Scientist: The target is the ATP synthase epsilon chain from Alphaproteobacteria: MSNSNPSKLHFSLVSPERELFSGEVDHVVIDGANGQFGALVHHAPVMSVVKAGAVKIIDGNVVSKMYVGGGIVDVTPTGVTILTQDAVDLAKLDLAAIGQEISELKEDVRDAKGDAARAMFAAKLARLEAIVSAAA

The starting binder is this nanobody, with each chain numbered sequentially: QVQLQESGGGLVQAGGSLRLSCAASGSISDDDIVTWYRQAPGKQREWVATMVSPRLKIYASSVEGRFTLSRDNAKNTVYLQMNSLKPEDTAVYYCNLRRGRRNYWGQGTQVTVSS

Structure prediction before any mutation:
Amino acid sequence: MSNSNPSKLHFSLVSPERELFSGEVDHVVIDGANGQFGALVHHAPVMSVVKAGAVKIIDGNVVSKMYVGGGIVDVTPTGVTILTQDAVDLAKLDLAAIGQEISELKEDVRDAKGDAARAMFAAKLARLEAIVSAAA
Amino acid sequence: QVQLQESGGGLVQAGGSLRLSCAASGSISDDDIVTWYRQAPGKQREWVATMVSPRLKIYASSVEGRFTLSRDNAKNTVYLQMNSLKPEDTAVYYCNLRRGRRNYWGQGTQVTVSS
């Protein structure tokens, strides 16, 4: 006996520490290495690199968005799994606080002493800007 | 030292439009972050919209699709175009410019939306 809805696929978003999402959904829109694609039930198998960006989770009229900071997506006819070390639920963001942090990082990049420090601050800045862009 | 002056507030009927201006005393850098907040009487200050950079603008869900940020570099001014105004948009609107760790605030401009 199957508990799955035949029109839905199982979507999992997993980090090394925990499973951040698990559920039956209509489809998932993912920004892959060769462009954005959608995954539906019975999608042909694919494994791909996920670029940093929004992952849209669509179930009926509900669209949920997660930020994924890169990773691997594994698509099968019955399910989609994204493996990532970096994910953020965009509905829970404090956008004002992120804006403050972005402004401080811009200053830190400008004032950094040495290439290693500048690269560290620039990477943090790029991540926050990508998160904000995914939420927009 | 940057001084900010808001203008463009006033009384408007529900469904109407206003354009707020935040004029800076000097140039606004692409690295500056300009934010609009609003505060209704007896309520906490509420984030409205942020221009993170000229190409990256974000809005509170309550105003998304109705409010639009823009910028005129020649006038050192950031605008908040407010369309389809509702009585719950009634507040004093404040402009903030953040430059690194420094914040600059305007004095505020009153927006009143009648039903």
């Amino acid at each position: 006996m199957s508990n799955s809805n035949p029109s839905k696929l199982h979507f999992s978003l997993v980090s090394p520490e925990r499973e951040l999402f698990s559920g039956e959904v209509d489809h998932v829109v993912i920004d892959g290495a060769n462009g954005q694609f959608g995954a539906l039930v019975h999608h042909a198998p694919v494994m791909s690199v996920v670029k940093a960006g929004a992952v849209k989770i669509i179930d009926g009229n509900v669209v949920s968005k997660m930020y994924v900071g890169g990773g691997i997506v594994d698509v099968t006819p019955t399910g989609v799994t994204i493996l990532t070390q970096d994910a953020v639920d965009l509905a829970k963001l404090d956008l004002a606080a992120i804006g403050q942090e972005i402004s401080e990082l811009k200053e830190d990049v400008r004032d950094a002493k040495g290439d290693a420090a500048r690269a560290m601050f620039a990477a943090k800045l790029a991540r926050l800007e990508a998160i904000v862009s995914a939420a927009a | 030292q940057v001084q900010l002056q808001e203008s463009g507030g006033g009384l408007v009927q529900a469904g109407g439009s206003l354009r707020l201006s935040c004029a800076a005393s000097g140039s606004i850098s692409d690295d500056d972050i300009v934010t609009w907040y609003r505060q209704a009487p007896g309520k906490q200050r509420e984030w409205v919209a942020t221009m993170v950079s000229p190409r990256l603008k974000i809005y509170a869900s309550s105003v998304e699709g109705r409010f639009t940020l823009s910028r005129d570099n020649a006038k050192n001014t950031v605008y908040l175009q407010m369309n389809s105004l509702k009585p719950e948009d009634t507040a004093v609107y404040y402009c903030n410019l953040r430059r690194g760790r420094r914040n600059y605030w305007g004095q505020g401009t009153q927006v009143t939306v009648s039903s």

All structures and outcomes here are computed predictions, not measurements.

With isoleucine in place of both Val34 and Val52, would the binder hold the target more firmly?

Colleague: Yes, it is predicted to, and this becomes the working design. Binder position 34, in CDR1, makes no lasting contact either way. In CDR2, Ile52 keeps valine's contact with target Ile102 and its backbone hydrogen bond to target Lys106. The contacts don't explain the gain.

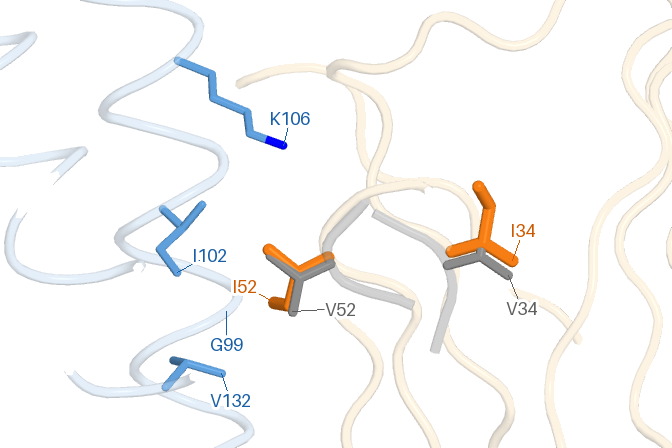
Isoleucine in place of binder Val34 and Val52, with old side chains gray, new ones orange, and target Gly99, Ile102, Lys106 and Val132 blue. Here and below, any dashes link polar atoms that lie close in one sampled model; the text goes by what most predictions agree on, which may be fewer bonds.

Scientist: Does the variant with asparagine in place of binder Arg98 and leucine in place of Gly100 enhance binding?

Colleague: No, predicted binding falls sharply. In CDR3, Arg98 rests against target Gln100 and Ser103, and Gly100 makes a backbone hydrogen bond to that serine. The variant has no reliable placement, so either mutation could be responsible.

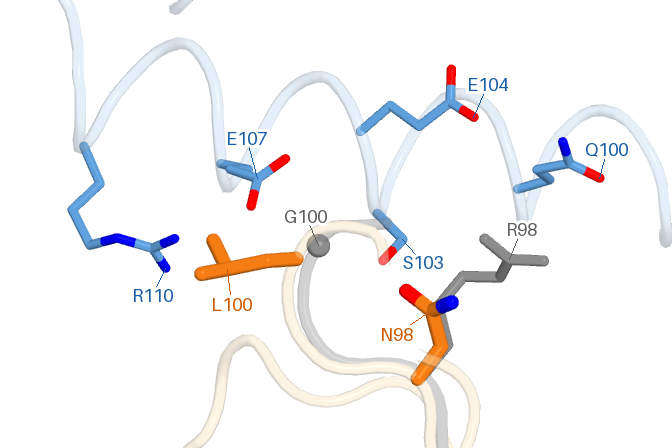
Binder Asn98 and Leu100, overlaid on the earlier pose, with target Gln100, Ser103 and Glu107.

Scientist: How would you describe the impact of threonine in place of binder Asp30 and asparagine in place of Leu56?

Colleague: Strongly negative, as modelled. Asp30 only grazes target Lys106, while Leu56 lies against target Val132 and Ser133. A polar amide may be a poor partner for that valine, though the variant's position is too uncertain to tell.

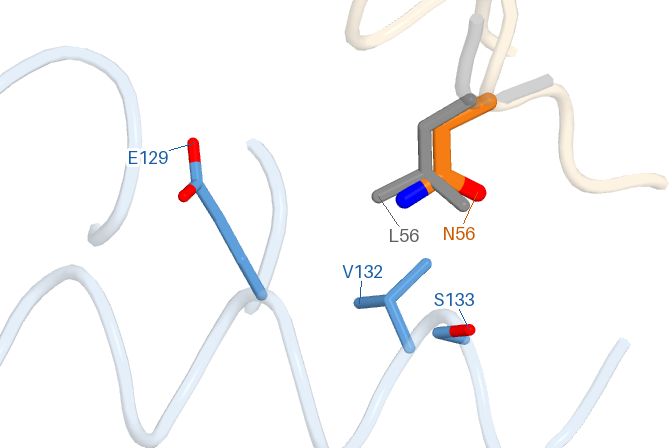
Asparagine in place of binder Leu56, with target Glu129, Val132 and Ser133.

Scientist: True or false: with arginine in place of Gly100 and phenylalanine in place of Arg101, the binder no longer binds as well as the working design.

Colleague: True, it is predicted to bind far less well. Binder Arg101 forms salt bridges with target Glu107 and Asp108, which phenylalanine cannot do. No dependable arrangement emerges, so an arginine one position earlier apparently fails to compensate.

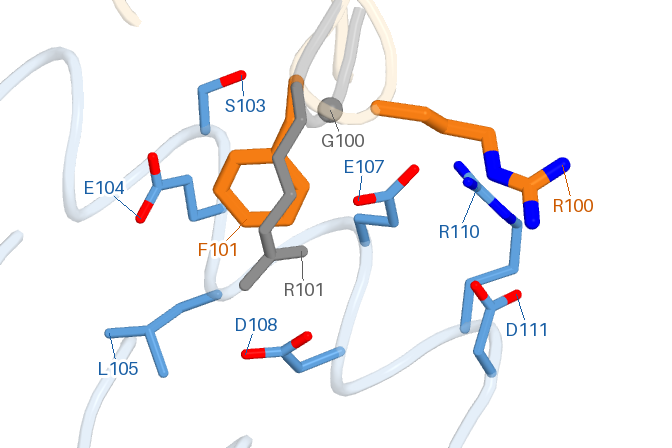
Binder Arg100 and Phe101, overlaid on the earlier pose, with target Ser103, Glu104, Glu107 and Asp108.

Scientist: Histidine in place of both Gly100 and Arg101 on the binder: good idea or bad?

Colleague: Bad; computed binding drops steeply. Both histidines make backbone hydrogen bonds to target Glu107, while His100 touches target Arg110 and His101 hydrogen-bonds to target Asp111. But the salt bridges disappear, and binder Ile33 leaves target Ile102. Histidine is mostly uncharged, so it probably suits this acidic patch poorly.

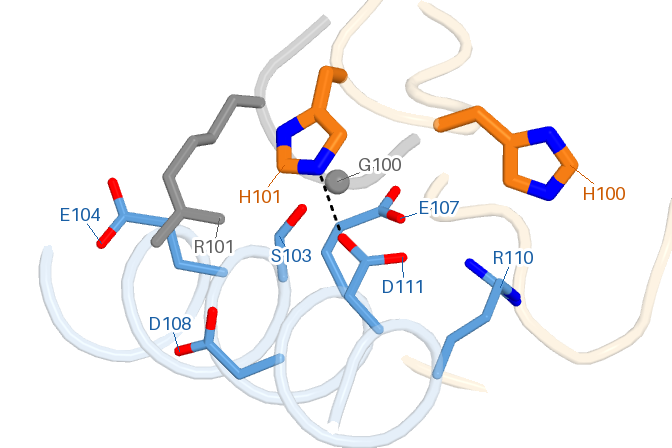
Histidine in place of binder Gly100 and Arg101, with target Glu107, Asp108, Arg110 and Asp111.

Scientist: Where does the variant with aspartate in place of binder Ile52 and leucine in place of Arg98 land relative to the working design?

Colleague: Far below it in the predictions, with no trustworthy placement. Aspartate would bring a charge against the hydrophobic target Ile102, while leucine removes a polar partner for target Gln100 and Ser103. Either mismatch could matter.

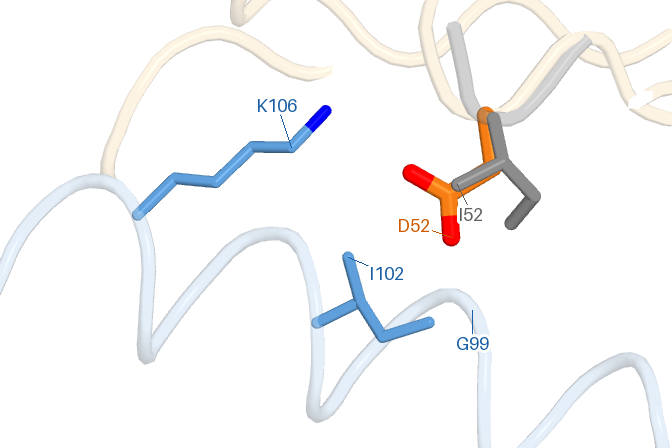
Binder Asp52, overlaid on the earlier pose, with target Gly99, Ile102 and Lys106.

Scientist: With glutamate in place of Arg98 and lysine in place of Arg101, would the binder hold on more firmly?

Colleague: No, much less firmly, the prediction says. Lysine keeps its position's positive charge, but glutamate reverses a charge near target Glu104, Glu107 and Asp108. Repulsion is plausible, although the new contacts can't be established.

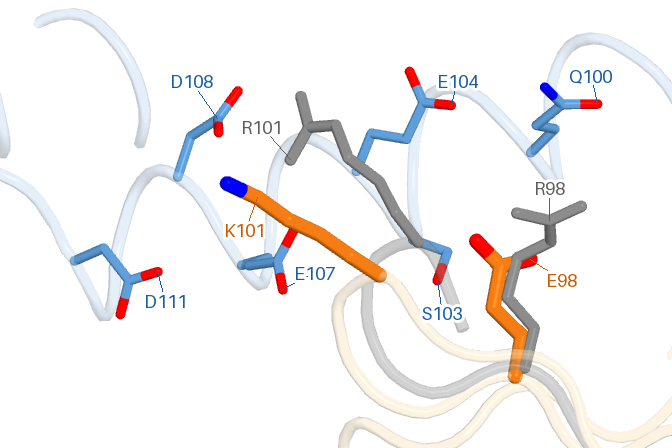
Binder Glu98 and Lys101, overlaid on the earlier pose, with target Gln100, Glu104, Glu107 and Asp108.

Scientist: Does phenylalanine in place of binder Ile52, with glycine in place of binder Asn103, enhance binding?

Colleague: Yes, predicted binding improves, and both mutations enter the working design. Phe52 gives up the backbone hydrogen bond to target Lys106 but reaches beyond target Ile102 to Leu95, Gly99 and Val132. Binder Asp31 gains a salt bridge with that lysine. Binder position 103 makes no stable contact, so the ring's broader hydrophobic coverage is the likelier cause, though it isn't isolated.

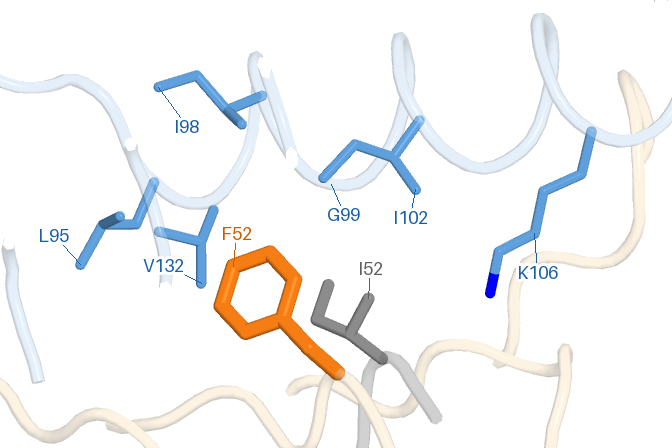
Phenylalanine in place of binder Ile52, with target Leu95, Gly99, Ile102 and Val132.

Scientist: What is the impact of threonine in place of binder Asp31 and glutamate in place of Leu56?

Colleague: Very negative, by the prediction. Threonine cannot keep the salt bridge to target Lys106, and glutamate puts a charge where leucine meets target Val132. Both could hurt, but the variant can't be placed with confidence.

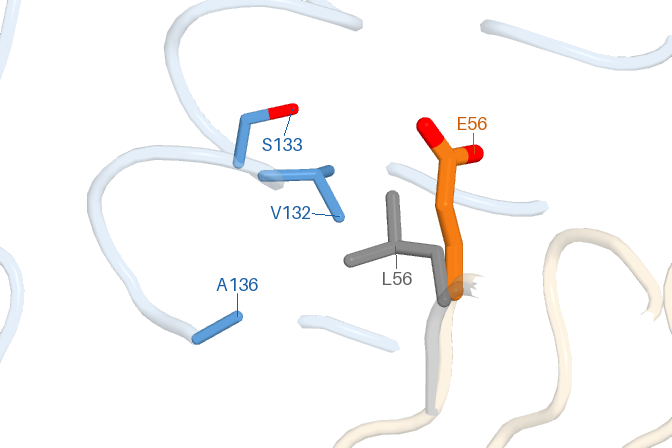
Binder Glu56, overlaid on the earlier pose, with target Val132, Ser133 and Ala136.

Scientist: True or false: with isoleucine in place of Phe52 and tyrosine in place of Arg98, the binder falls short of the working design.

Colleague: True, it is expected to bind less well. Ile52 retains target Ile102 but loses Leu95, Gly99 and Val132. Tyr98 touches target Gln100 and Ser103, and offers target Glu104 a hydrogen bond where the working design's arginine makes a salt bridge. Reduced packing and lost charge pairing may both contribute.

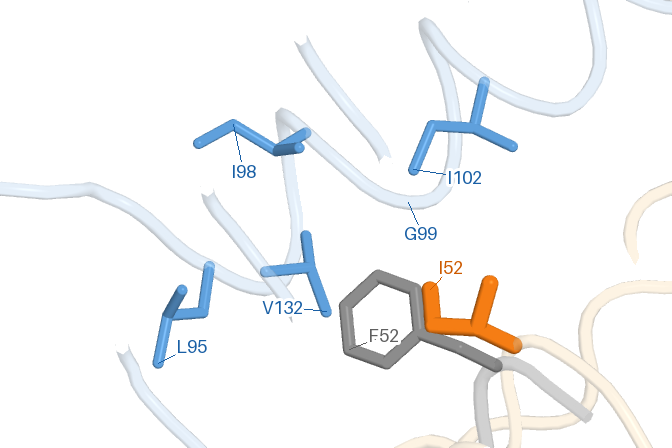
Isoleucine in place of binder Phe52, with target Leu95, Gly99, Ile102 and Val132.

Scientist: Tyrosine in place of binder Asp31 and lysine in place of Arg101: good or bad for binding?

Colleague: Bad; modelled affinity falls a long way. Tyr31 leans on target Lys106 and Arg110 without aspartate's salt bridge. Lys101 still touches target Glu104 but doesn't pair with Glu107 or Asp108, suggesting that those bridges need arginine's reach and broad tip as well as its charge.

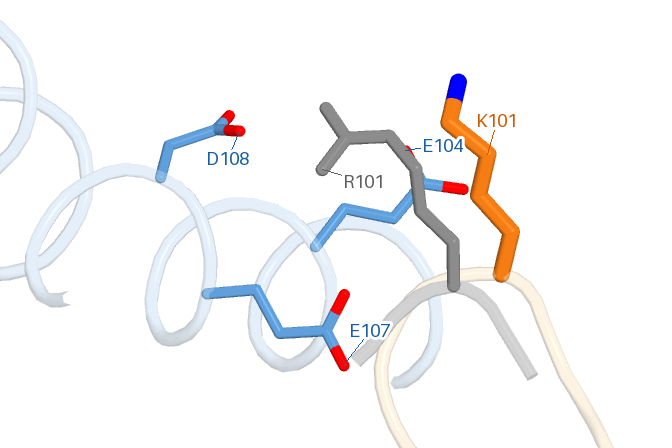
Lysine in place of binder Arg101, with target Glu104, Glu107 and Asp108.

Scientist: Where does aspartate in place of binder Ile33, with lysine in place of Arg98, land?

Colleague: Far below the working design in predicted binding. Ile33 covers target Gly99, Ile102 and Ser103, where burying a carboxylate would probably be costly. Lysine might also pair less well with target Glu104. Without a reliable structure, both remain guesses.

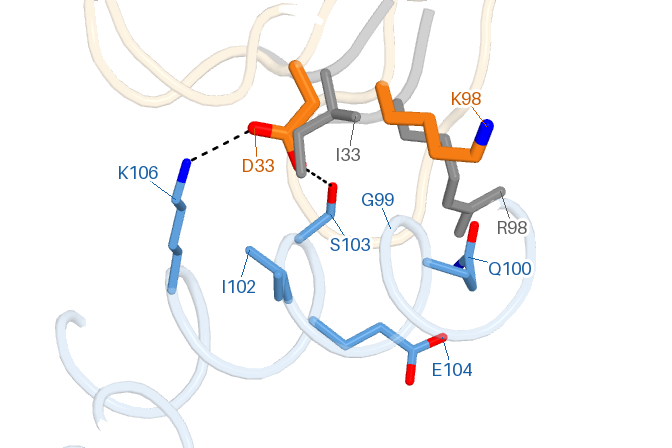
Binder Asp33 and Lys98, with target Gly99, Gln100, Ile102, Ser103 and Glu104.

Scientist: Would the binder grip more firmly with phenylalanine in place of Leu56 and valine in place of Ile58?

Colleague: No, less firmly, as computed. Phe56 keeps target Ser133, and Val58 keeps target Leu95 and Ala136 while losing Ala135. Neither now touches target Val132, and that lost hydrophobic contact may explain the decline.

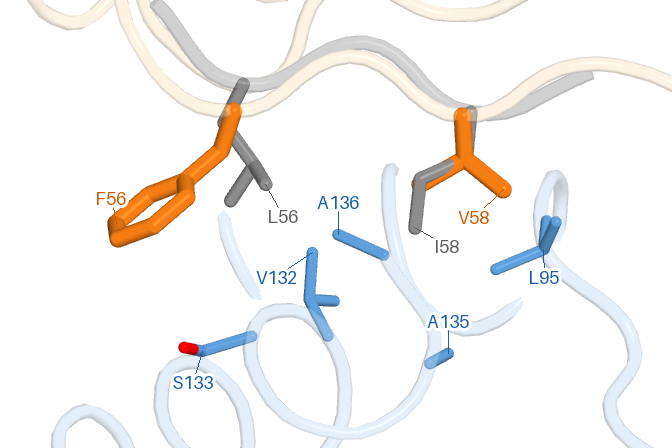
Binder Phe56 and Val58, with target Leu95, Val132, Ser133, Ala135 and Ala136.

Scientist: Does proline in place of binder Ile33, with aspartate in place of Arg98, enhance binding?

Colleague: No, it greatly reduces predicted binding, and the binder's placement becomes uncertain. Proline could distort the backbone facing target Gly99 and Ile102, while aspartate could repel target Glu104, the arginine's partner.

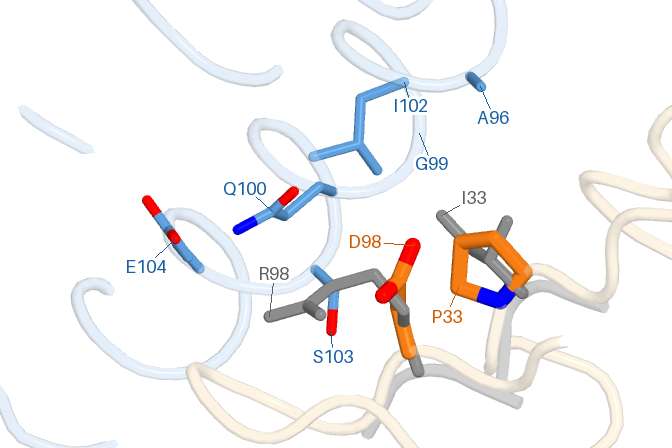
Binder Pro33 and Asp98, with target Gly99, Gln100, Ile102 and Glu104.

Scientist: How would you describe the impact of valine in place of both Leu56 and Ile58 on the binder?

Colleague: Positive, according to the prediction, and this becomes the working design. Val56 meets target Val132, Val58 meets target Leu95, Ala135 and Ala136, and binder Phe52 now also reaches target Ile98. The earlier Phe56 and Val58 variant differs only at 56, so valine is favored over phenylalanine there. Smaller side chains may let CDR2 settle closer.

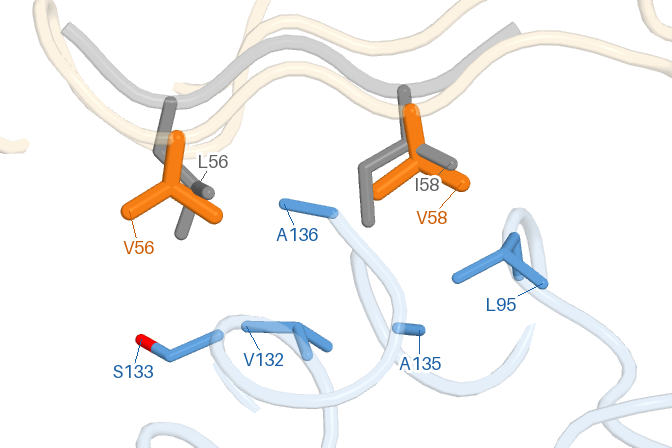
Valine in place of binder Leu56 and Ile58, with target Leu95, Val132, Ala135 and Ala136.

Scientist: True or false: with tryptophan in place of Phe52 and tyrosine in place of Val56, the binder no longer binds as well as the working design.

Colleague: True, modelled binding is far weaker. Phe52 already fits among target Leu95, Ile98, Gly99, Ile102 and Val132, with binder Val56 alongside. Enlarging both may overcrowd the patch, though there is no dependable structure to confirm it.

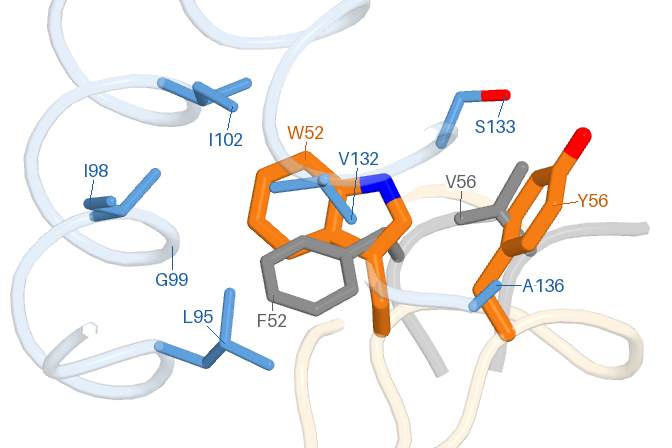
Binder Trp52 and Tyr56, with target Leu95, Ile98, Ile102, Val132 and Ser133.

Scientist: Serine in place of binder Gly100 and histidine in place of Arg101: good idea or bad?

Colleague: Bad; expected binding drops heavily. Ser100 touches target Glu107 but loses the backbone hydrogen bond to target Ser103. His101 hydrogen-bonds to target Glu104 and Glu107 without arginine's salt bridges, and binder Arg98 loses its own bridge. Neutral hydrogen bonds seem a poor substitute here.

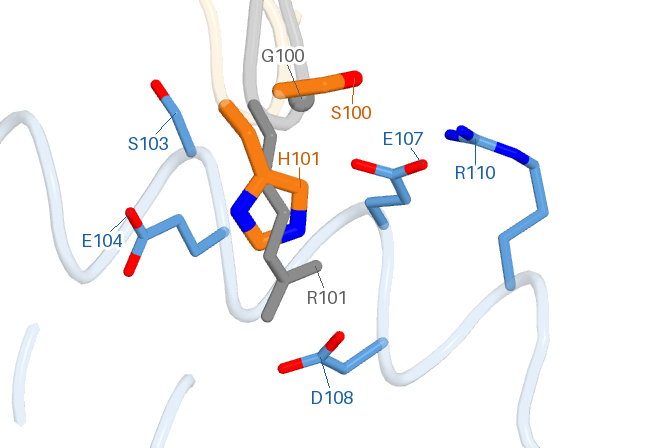
Binder Ser100 and His101, with target Ser103, Glu104, Glu107 and Asp108.

Scientist: Which design is best overall?

Colleague: The binder carrying Ile34, Phe52, Val56, Val58 and Gly103. It is predicted to bind far better than the start, with a confidently modelled interface: QVQLQESGGGLVQAGGSLRLSCAASGSISDDDIITWYRQAPGKQREWVATMFSPRVKVYASSVEGRFTLSRDNAKNTVYLQMNSLKPEDTAVYYCNLRRGRRGYWGQGTQVTVSS

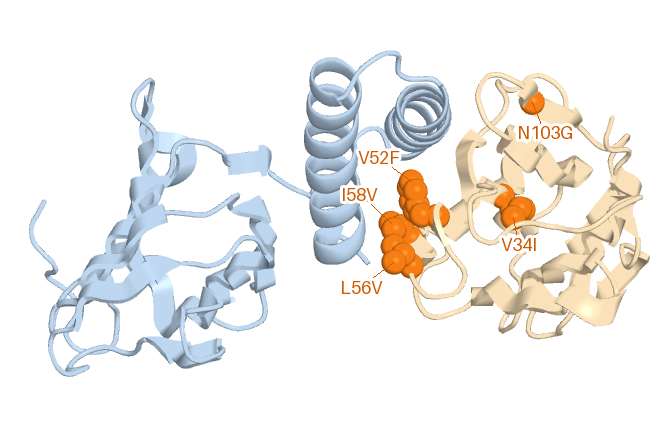
The whole final complex, with the target pale blue, the binder pale orange, and side chains that differ from the start as orange spheres.

Scientist: So what does this target want from a binder?

Colleague: The predictions favor well-sized hydrophobic side chains against the target's helical patch of Leu95, Ile98, Gly99, Ile102 and Val132. On the binder, that means phenylalanine at 52, surrounded by Ile33, framework Trp47 and compact valines at 56 and 58.

Beside that patch, they favor complementary charges: binder Asp31 for target Lys106, binder Arg98 for target Glu104, and binder Arg101 for target Glu107 and Asp108. Binder Gly100 adds a backbone hydrogen bond to target Ser103.

They disfavor variants with polar or acidic side chains at binder positions 33, 52 or 56, proline at 33, tryptophan at 52, rings at 56, or replacements for Asp31, Gly100 or either arginine, even lysine for arginine. Because the mutations come in pairs, these patterns are firmer than the verdict on any single one.